# Mutating an antibody Fv against an AlpA family protein

Our target was an AlpA family phage regulatory protein from Deefgea.

Target sequence: MRNYSDLQSGNNTAPASPWLTMGELTQRFKVTRASVYRWIANESFPAPVKFGRAARFEVAAVTAWEAKKIGGAQ

Starting Fv, numbered sequentially along each chain: VH: EVKLLESGGGLVQPGGSQKLSCAASGFDLSEYRLSWVRQAPGKGLEWIGEIEPDDGTTNYTPSLKDKFIISRDNAKNTLYLQMSKVRSEDTALYYCARVFLSALVYWGQGTTLTVSS VL: DIVMTQAAFSNPVTLGTSASISCRSSKSVLSSNGLNNLYWYLQKPGQSPQLLIYQVSKRFSGVPDRFSSSGSGTDFTLRISRVEAEDVGVYYCAQGLEYPTTFGGGTKLEIK

Nothing here was measured experimentally; every structure and binding effect was a computational prediction.

## Trial 1

We began with heavy-chain P53→F + light-chain Y54→F, and predicted binding was greatly reduced. The proline had grazed target V31 and S35, while the tyrosine had rested against target I70. The variant could not be placed reliably, so crowding by the new heavy-chain ring and loss of the tyrosine hydroxyl were only possible explanations. The starting design remained the current lead.

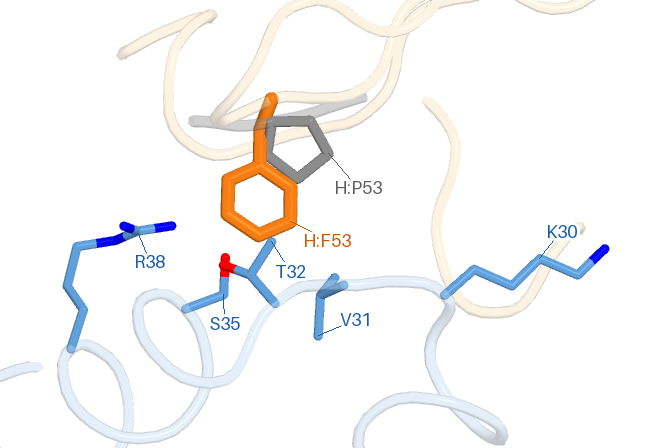
Heavy-chain P53→F overlaid on the earlier pose, with the old side chain gray, the new one orange, and target K30, V31, T32, S35 and R38 blue. Each close-up shows one of several predicted models, with close polar atoms joined by dashes; the text goes by what most predictions agree on, which may be fewer bonds.

## Trial 2

Heavy-chain Y32→F + light-chain S28→N was expected to hurt. The tyrosine, in CDR-H1, had lightly touched target E43 and K69, whereas the serine had made no stable contact. Removing a hydroxyl near two charged residues may have mattered, but without a dependable pose we could not separate the two mutations.

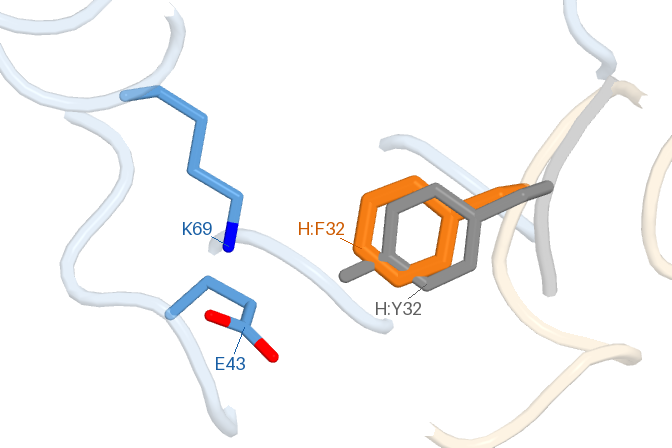
Heavy-chain Y32→F beside target E43 and K69.

## Trial 3

Heavy-chain Y32→W, on its own, was predicted to impair binding. A larger indole replaced the phenol that had brushed target E43 and K69. The modelled complex was too uncertain to show new contacts, but extra aromatic surface alone was apparently not enough here.

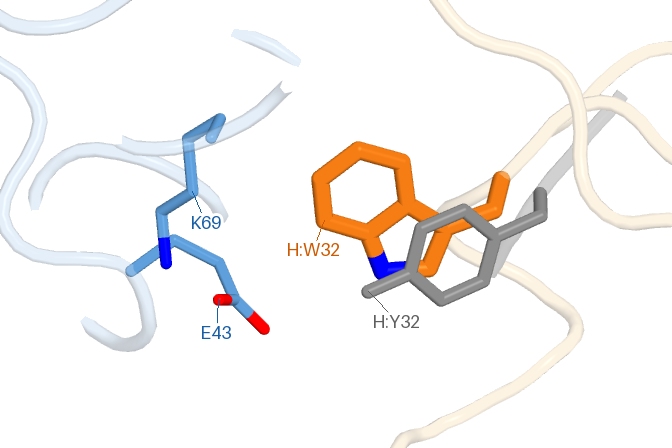
Heavy-chain Y32→W with target E43 and K69.

## Trial 4

With heavy-chain Y106→R + light-chain Y54→F, predicted binding was sharply reduced. Heavy-chain Y106, in CDR-H3, had skimmed target G71 and G72, next to the I70 that light-chain Y54 covered. One mutation traded a ring for a flexible positive charge, and the other removed a hydroxyl. No trustworthy pose emerged to tell us which mattered.

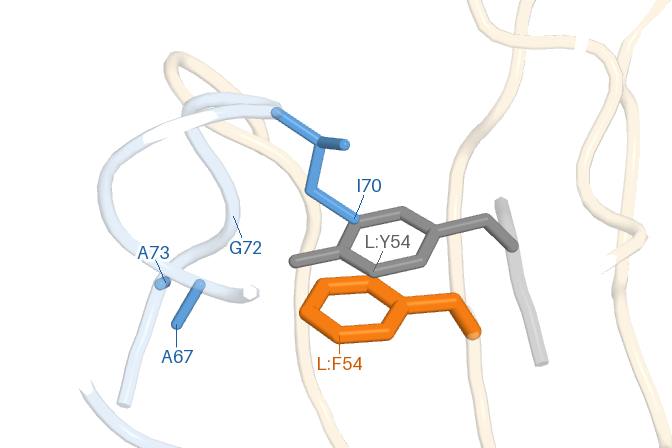
Light-chain Y54→F near target A67, I70, G72 and A73.

## Trial 5

Heavy-chain E31→K + heavy-chain Y32→W was predicted to improve binding greatly, and became the current lead. The glutamate had formed a salt bridge with target R38, but had also sat near the like-charged target E43. The lysine held no steady contact, while the tryptophan lay against target K69 and Q74.

The target's C-terminal end was engaged elsewhere too: heavy-chain F27 met target A73, and heavy-chain R98 hydrogen-bonded to the backbone of target I70 and G72. Heavy-chain R33 lost its bond to the backbone of target F29.

Remember that the tryptophan alone had been unfavorable. Adding the lysine made the difference, perhaps by relieving repulsion and letting the loop settle, though it was never tried by itself.

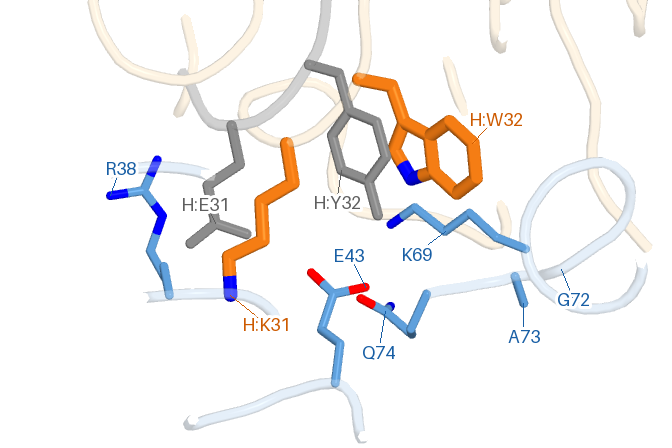
Heavy-chain E31→K + heavy-chain Y32→W among target R38, E43, K69 and Q74.

## Trial 6

Next came heavy-chain L101→F + light-chain N33→S, which was expected to hurt considerably. The CDR-H3 leucine had nestled against target F29 and E66; the asparagine had only just reached target R28. A rigid ring may have been too bulky for the leucine's place, although we had no reliable pose to check.

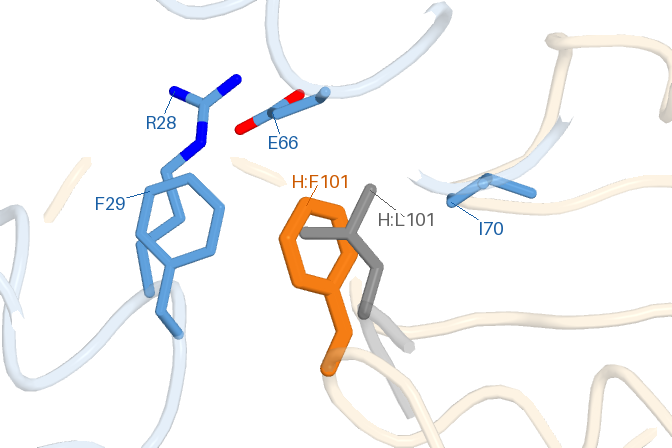
Heavy-chain L101→F amid target R28, F29, E66 and I70.

## Trial 7

Heavy-chain G26→S + heavy-chain V105→L was predicted to impair binding severely. The serine merely exchanged a faint contact with target A73 for one with Q74, but the leucine lost the valine's packing against target I70.

The pose shifted. Heavy-chain L101 reached target I70, while heavy-chain F27 left target A73 and heavy-chain R98 lost its backbone hydrogen bonds. Either the longer side chain or the loss of glycine's flexibility could have been responsible.

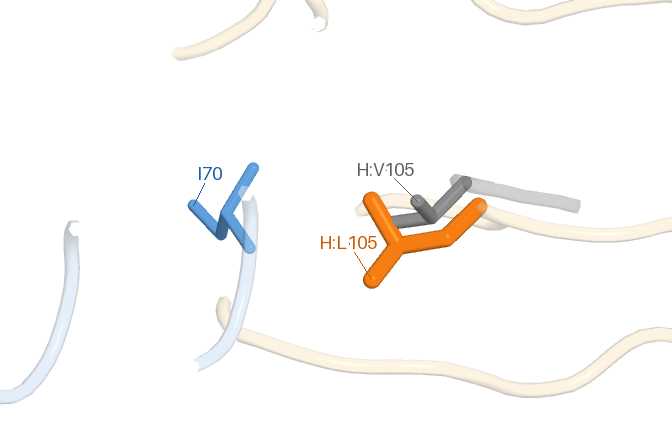
Heavy-chain V105→L next to target I70.

## Trial 8

For heavy-chain F27→E + heavy-chain D54→A, predicted binding was reduced. The glutamate did not keep the ring's contact with target A73. The alanine sat against target A34 and S35, bonding to the latter through its own backbone, but could not replace the aspartate's salt bridge to target R38.

The pose moved as well, separating heavy-chain W32 from target Q74 and breaking the bonds from heavy-chain R98 to the target backbone. Those losses probably outweighed the new packing.

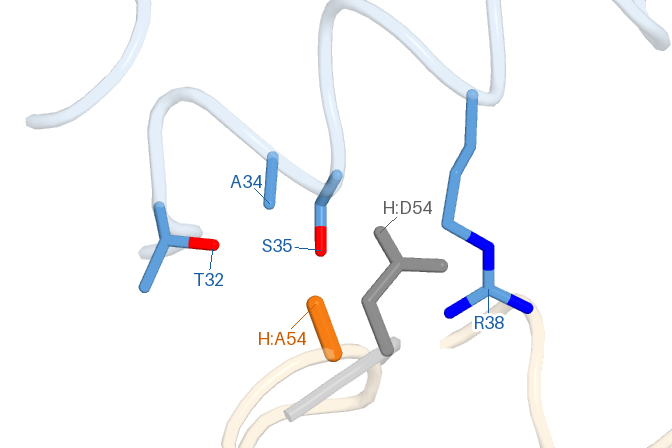
Heavy-chain D54→A near target T32, A34, S35 and R38, with the old binder overlaid on the new pose.

## Trial 9

Heavy-chain D28→S + light-chain Y54→S was expected to hurt badly. The aspartate had scarcely met target A73, whereas the tyrosine had provided a broad surface for target I70. A small polar serine would cover that hydrophobic side chain poorly, but with paired mutations and an uncertain pose, this remained an inference.

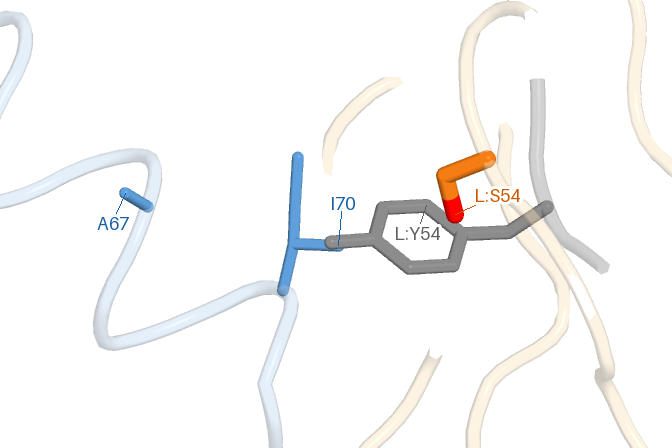
Light-chain Y54→S beside target A67 and I70.

## Trial 10

Heavy-chain D28→T + heavy-chain L34→M left predicted binding essentially unchanged. Where the aspartate had grazed target A73, the threonine made a backbone-to-backbone hydrogen bond with target Q74. Neither leucine nor methionine at heavy-chain position 34 touched the target consistently. The new bond brought no net advantage, and the current lead stayed.

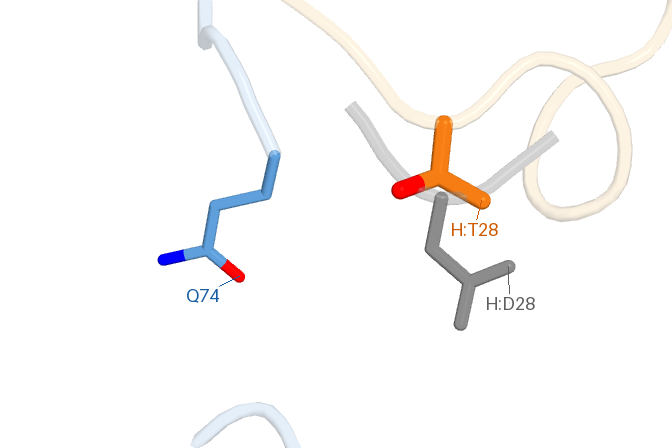
Heavy-chain D28→T with target Q74.

## Trial 11

Heavy-chain D28→T alone was expected to help, and was carried forward. The threonine only brushed target Q74, so look at its surroundings. Heavy-chain V2, K31 and P53 gained packing against target A73, R38 and V31, respectively, while heavy-chain F27 let go of target A73. Light-chain K58 lost both a salt bridge to target E66 and an unfavorable approach to target R28.

The benefit therefore seemed indirect. Comparison with the previous trial suggested that the methionine had cancelled it.

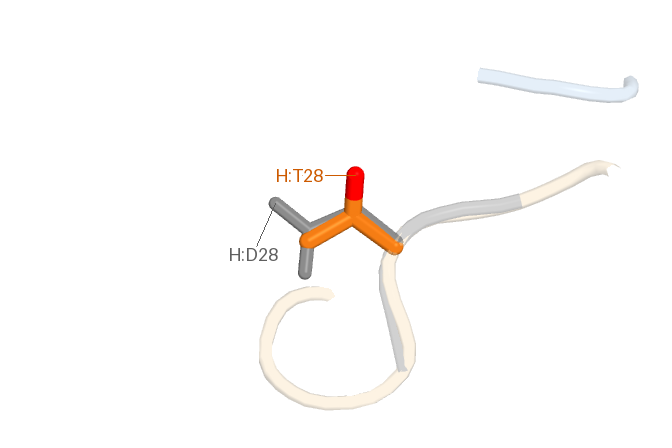
Heavy-chain D28→T, with the old binder overlaid on the new pose and no target residue close enough to draw.

## Trial 12

Heavy-chain R98→H + light-chain Y54→I greatly reduced predicted binding. Both original residues had held target I70: the arginine bonded to its backbone and that of G72, and the tyrosine leaned against it. Histidine offered less reach, and isoleucine no flat ring. Either could have loosened this region, but the variant gave no dependable pose.

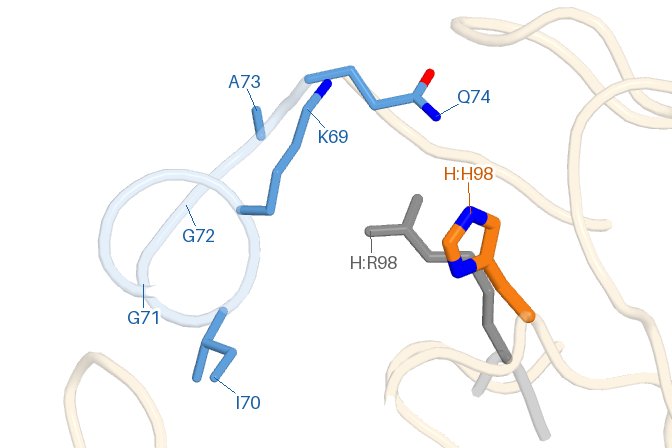
Heavy-chain R98→H alongside target K69 through Q74.

## Trial 13

With heavy-chain L104→F + light-chain V56→K, predicted binding was improved, and both mutations joined the current lead. Neither position had a stable target contact before or after. Elsewhere, heavy-chain N59 came to rest against target M1. A subtle adjustment of the loops was possible, but the contacts did not really explain this gain.

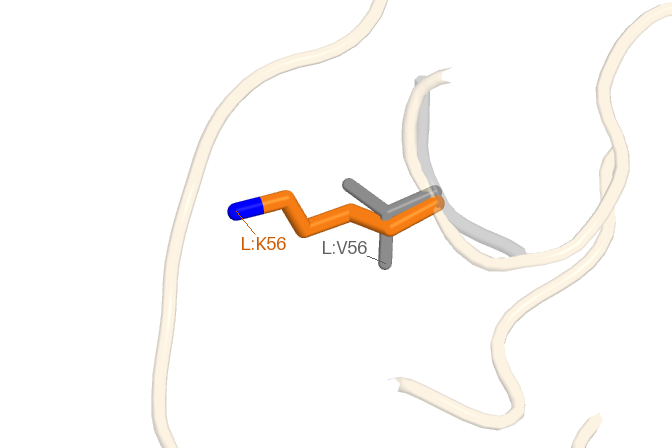
Light-chain V56→K, with the old binder overlaid on the new pose and no target residue near enough to show.

## Trial 14

Light-chain L30→F + light-chain G96→R was predicted to impair binding heavily. The leucine had no lasting target contact, but the backbone of the CDR-L3 glycine had hydrogen-bonded to target K30. Arginine would bring bulk and positive charge toward that lysine. This was a plausible cause, though no reliable structure was available to support it.

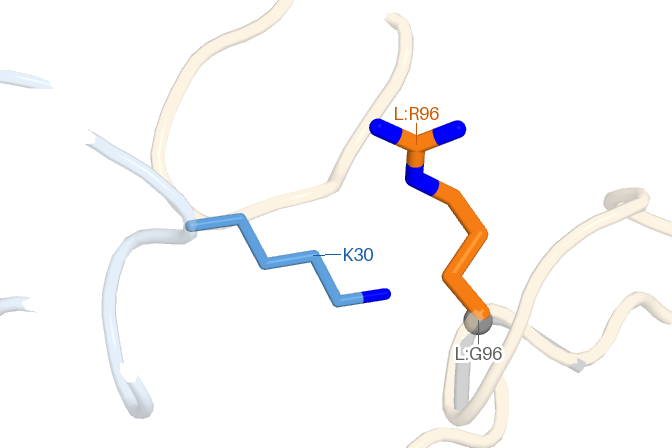
Light-chain G96→R overlaid on the earlier pose, beside target K30.

## Trial 15

Heavy-chain T57→S + light-chain Y99→P was expected to hurt a great deal. The threonine had packed against and hydrogen-bonded to target R2, and the tyrosine had lain against target M1. Neither replacement kept a steady contact.

Heavy-chain E52 also lost its salt bridge to target R2 and hydrogen bond to target Y4, and the backbone of heavy-chain K31 released target R38. The disruption thus seemed to spread beyond the two smaller side chains.

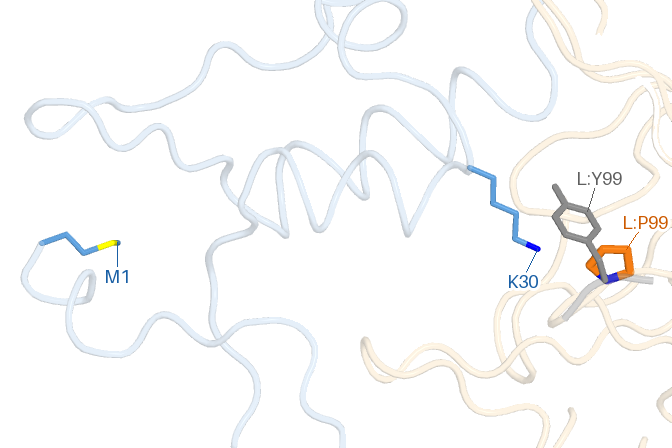
Light-chain Y99→P with target M1 and K30.

## Trial 16

Heavy-chain E52→L + light-chain N33→T was predicted to improve binding, and both mutations were kept. The leucine gave up the glutamate's polar contacts with target R2 and Y4, and only skimmed target K30 and V31. The threonine packed against target L20 and E24, where the asparagine had hardly reached E24.

Heavy-chain R33 traded a bond to the backbone of target K30 for packing against target V31, and the backbone of light-chain L97 bonded to target K30. Heavy-chain D55 lost its salt bridge to target R2. A closer fit around the target's helices may have more than repaid the losses at its N-terminus.

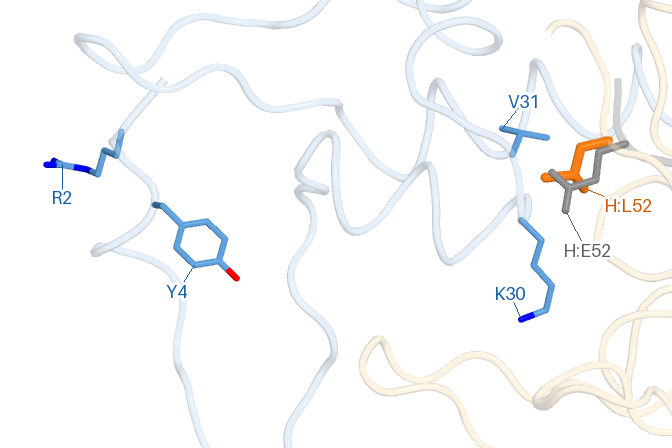
Heavy-chain E52→L among target R2, Y4, K30 and V31.

## What the predictions favored

The design from trial 16 was the best overall, with predicted binding greatly improved over the start. It carried heavy-chain E31→K + Y32→W + D28→T + L104→F + E52→L and light-chain V56→K + N33→T.

Final sequence: VH: EVKLLESGGGLVQPGGSQKLSCAASGFTLSKWRLSWVRQAPGKGLEWIGEILPDDGTTNYTPSLKDKFIISRDNAKNTLYLQMSKVRSEDTALYYCARVFLSAFVYWGQGTTLTVSS VL: DIVMTQAAFSNPVTLGTSASISCRSSKSVLSSTGLNNLYWYLQKPGQSPQLLIYQKSKRFSGVPDRFSSSGSGTDFTLRISRVEAEDVGVYYCAQGLEYPTTFGGGTKLEIK

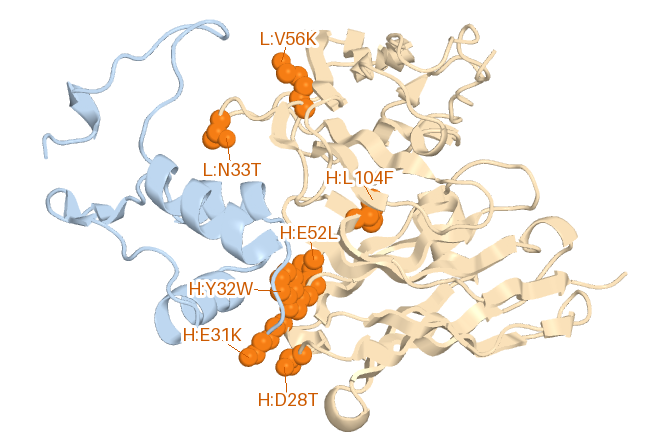
The final complex, with the target pale blue, the binder pale orange and side chains that differ from the start as orange spheres.

So what did this target want? First, the predictions favored well-fitted hydrophobic cover for target F29 and I70. Aromatic heavy-chain F100 spanned both, along with target W39 and W65. Aliphatic heavy-chain L101 met target F29, while heavy-chain V105 and aromatic light-chain Y54 and F60 surrounded target I70.

Second, they favored hydrogen bonds to the target's C-terminal backbone, from the long heavy-chain R98, the aromatic heavy-chain W32 and Y106, and the backbone of heavy-chain T28. That tryptophan was favored only alongside heavy-chain K31.

Third, they favored an acidic heavy-chain D54 facing target S35 and R38, a compact light-chain T33 against target L20 and E24, and access to the CDR-L3 backbone for target K30.

Most warnings came from paired mutations, so individual blame stayed uncertain. With that caution, the predictions argued against extra bulk at heavy-chain P53, L101 and V105 or light-chain G96, against shortening heavy-chain R98 or neutralizing heavy-chain D54, and against replacing light-chain Y54, even with phenylalanine.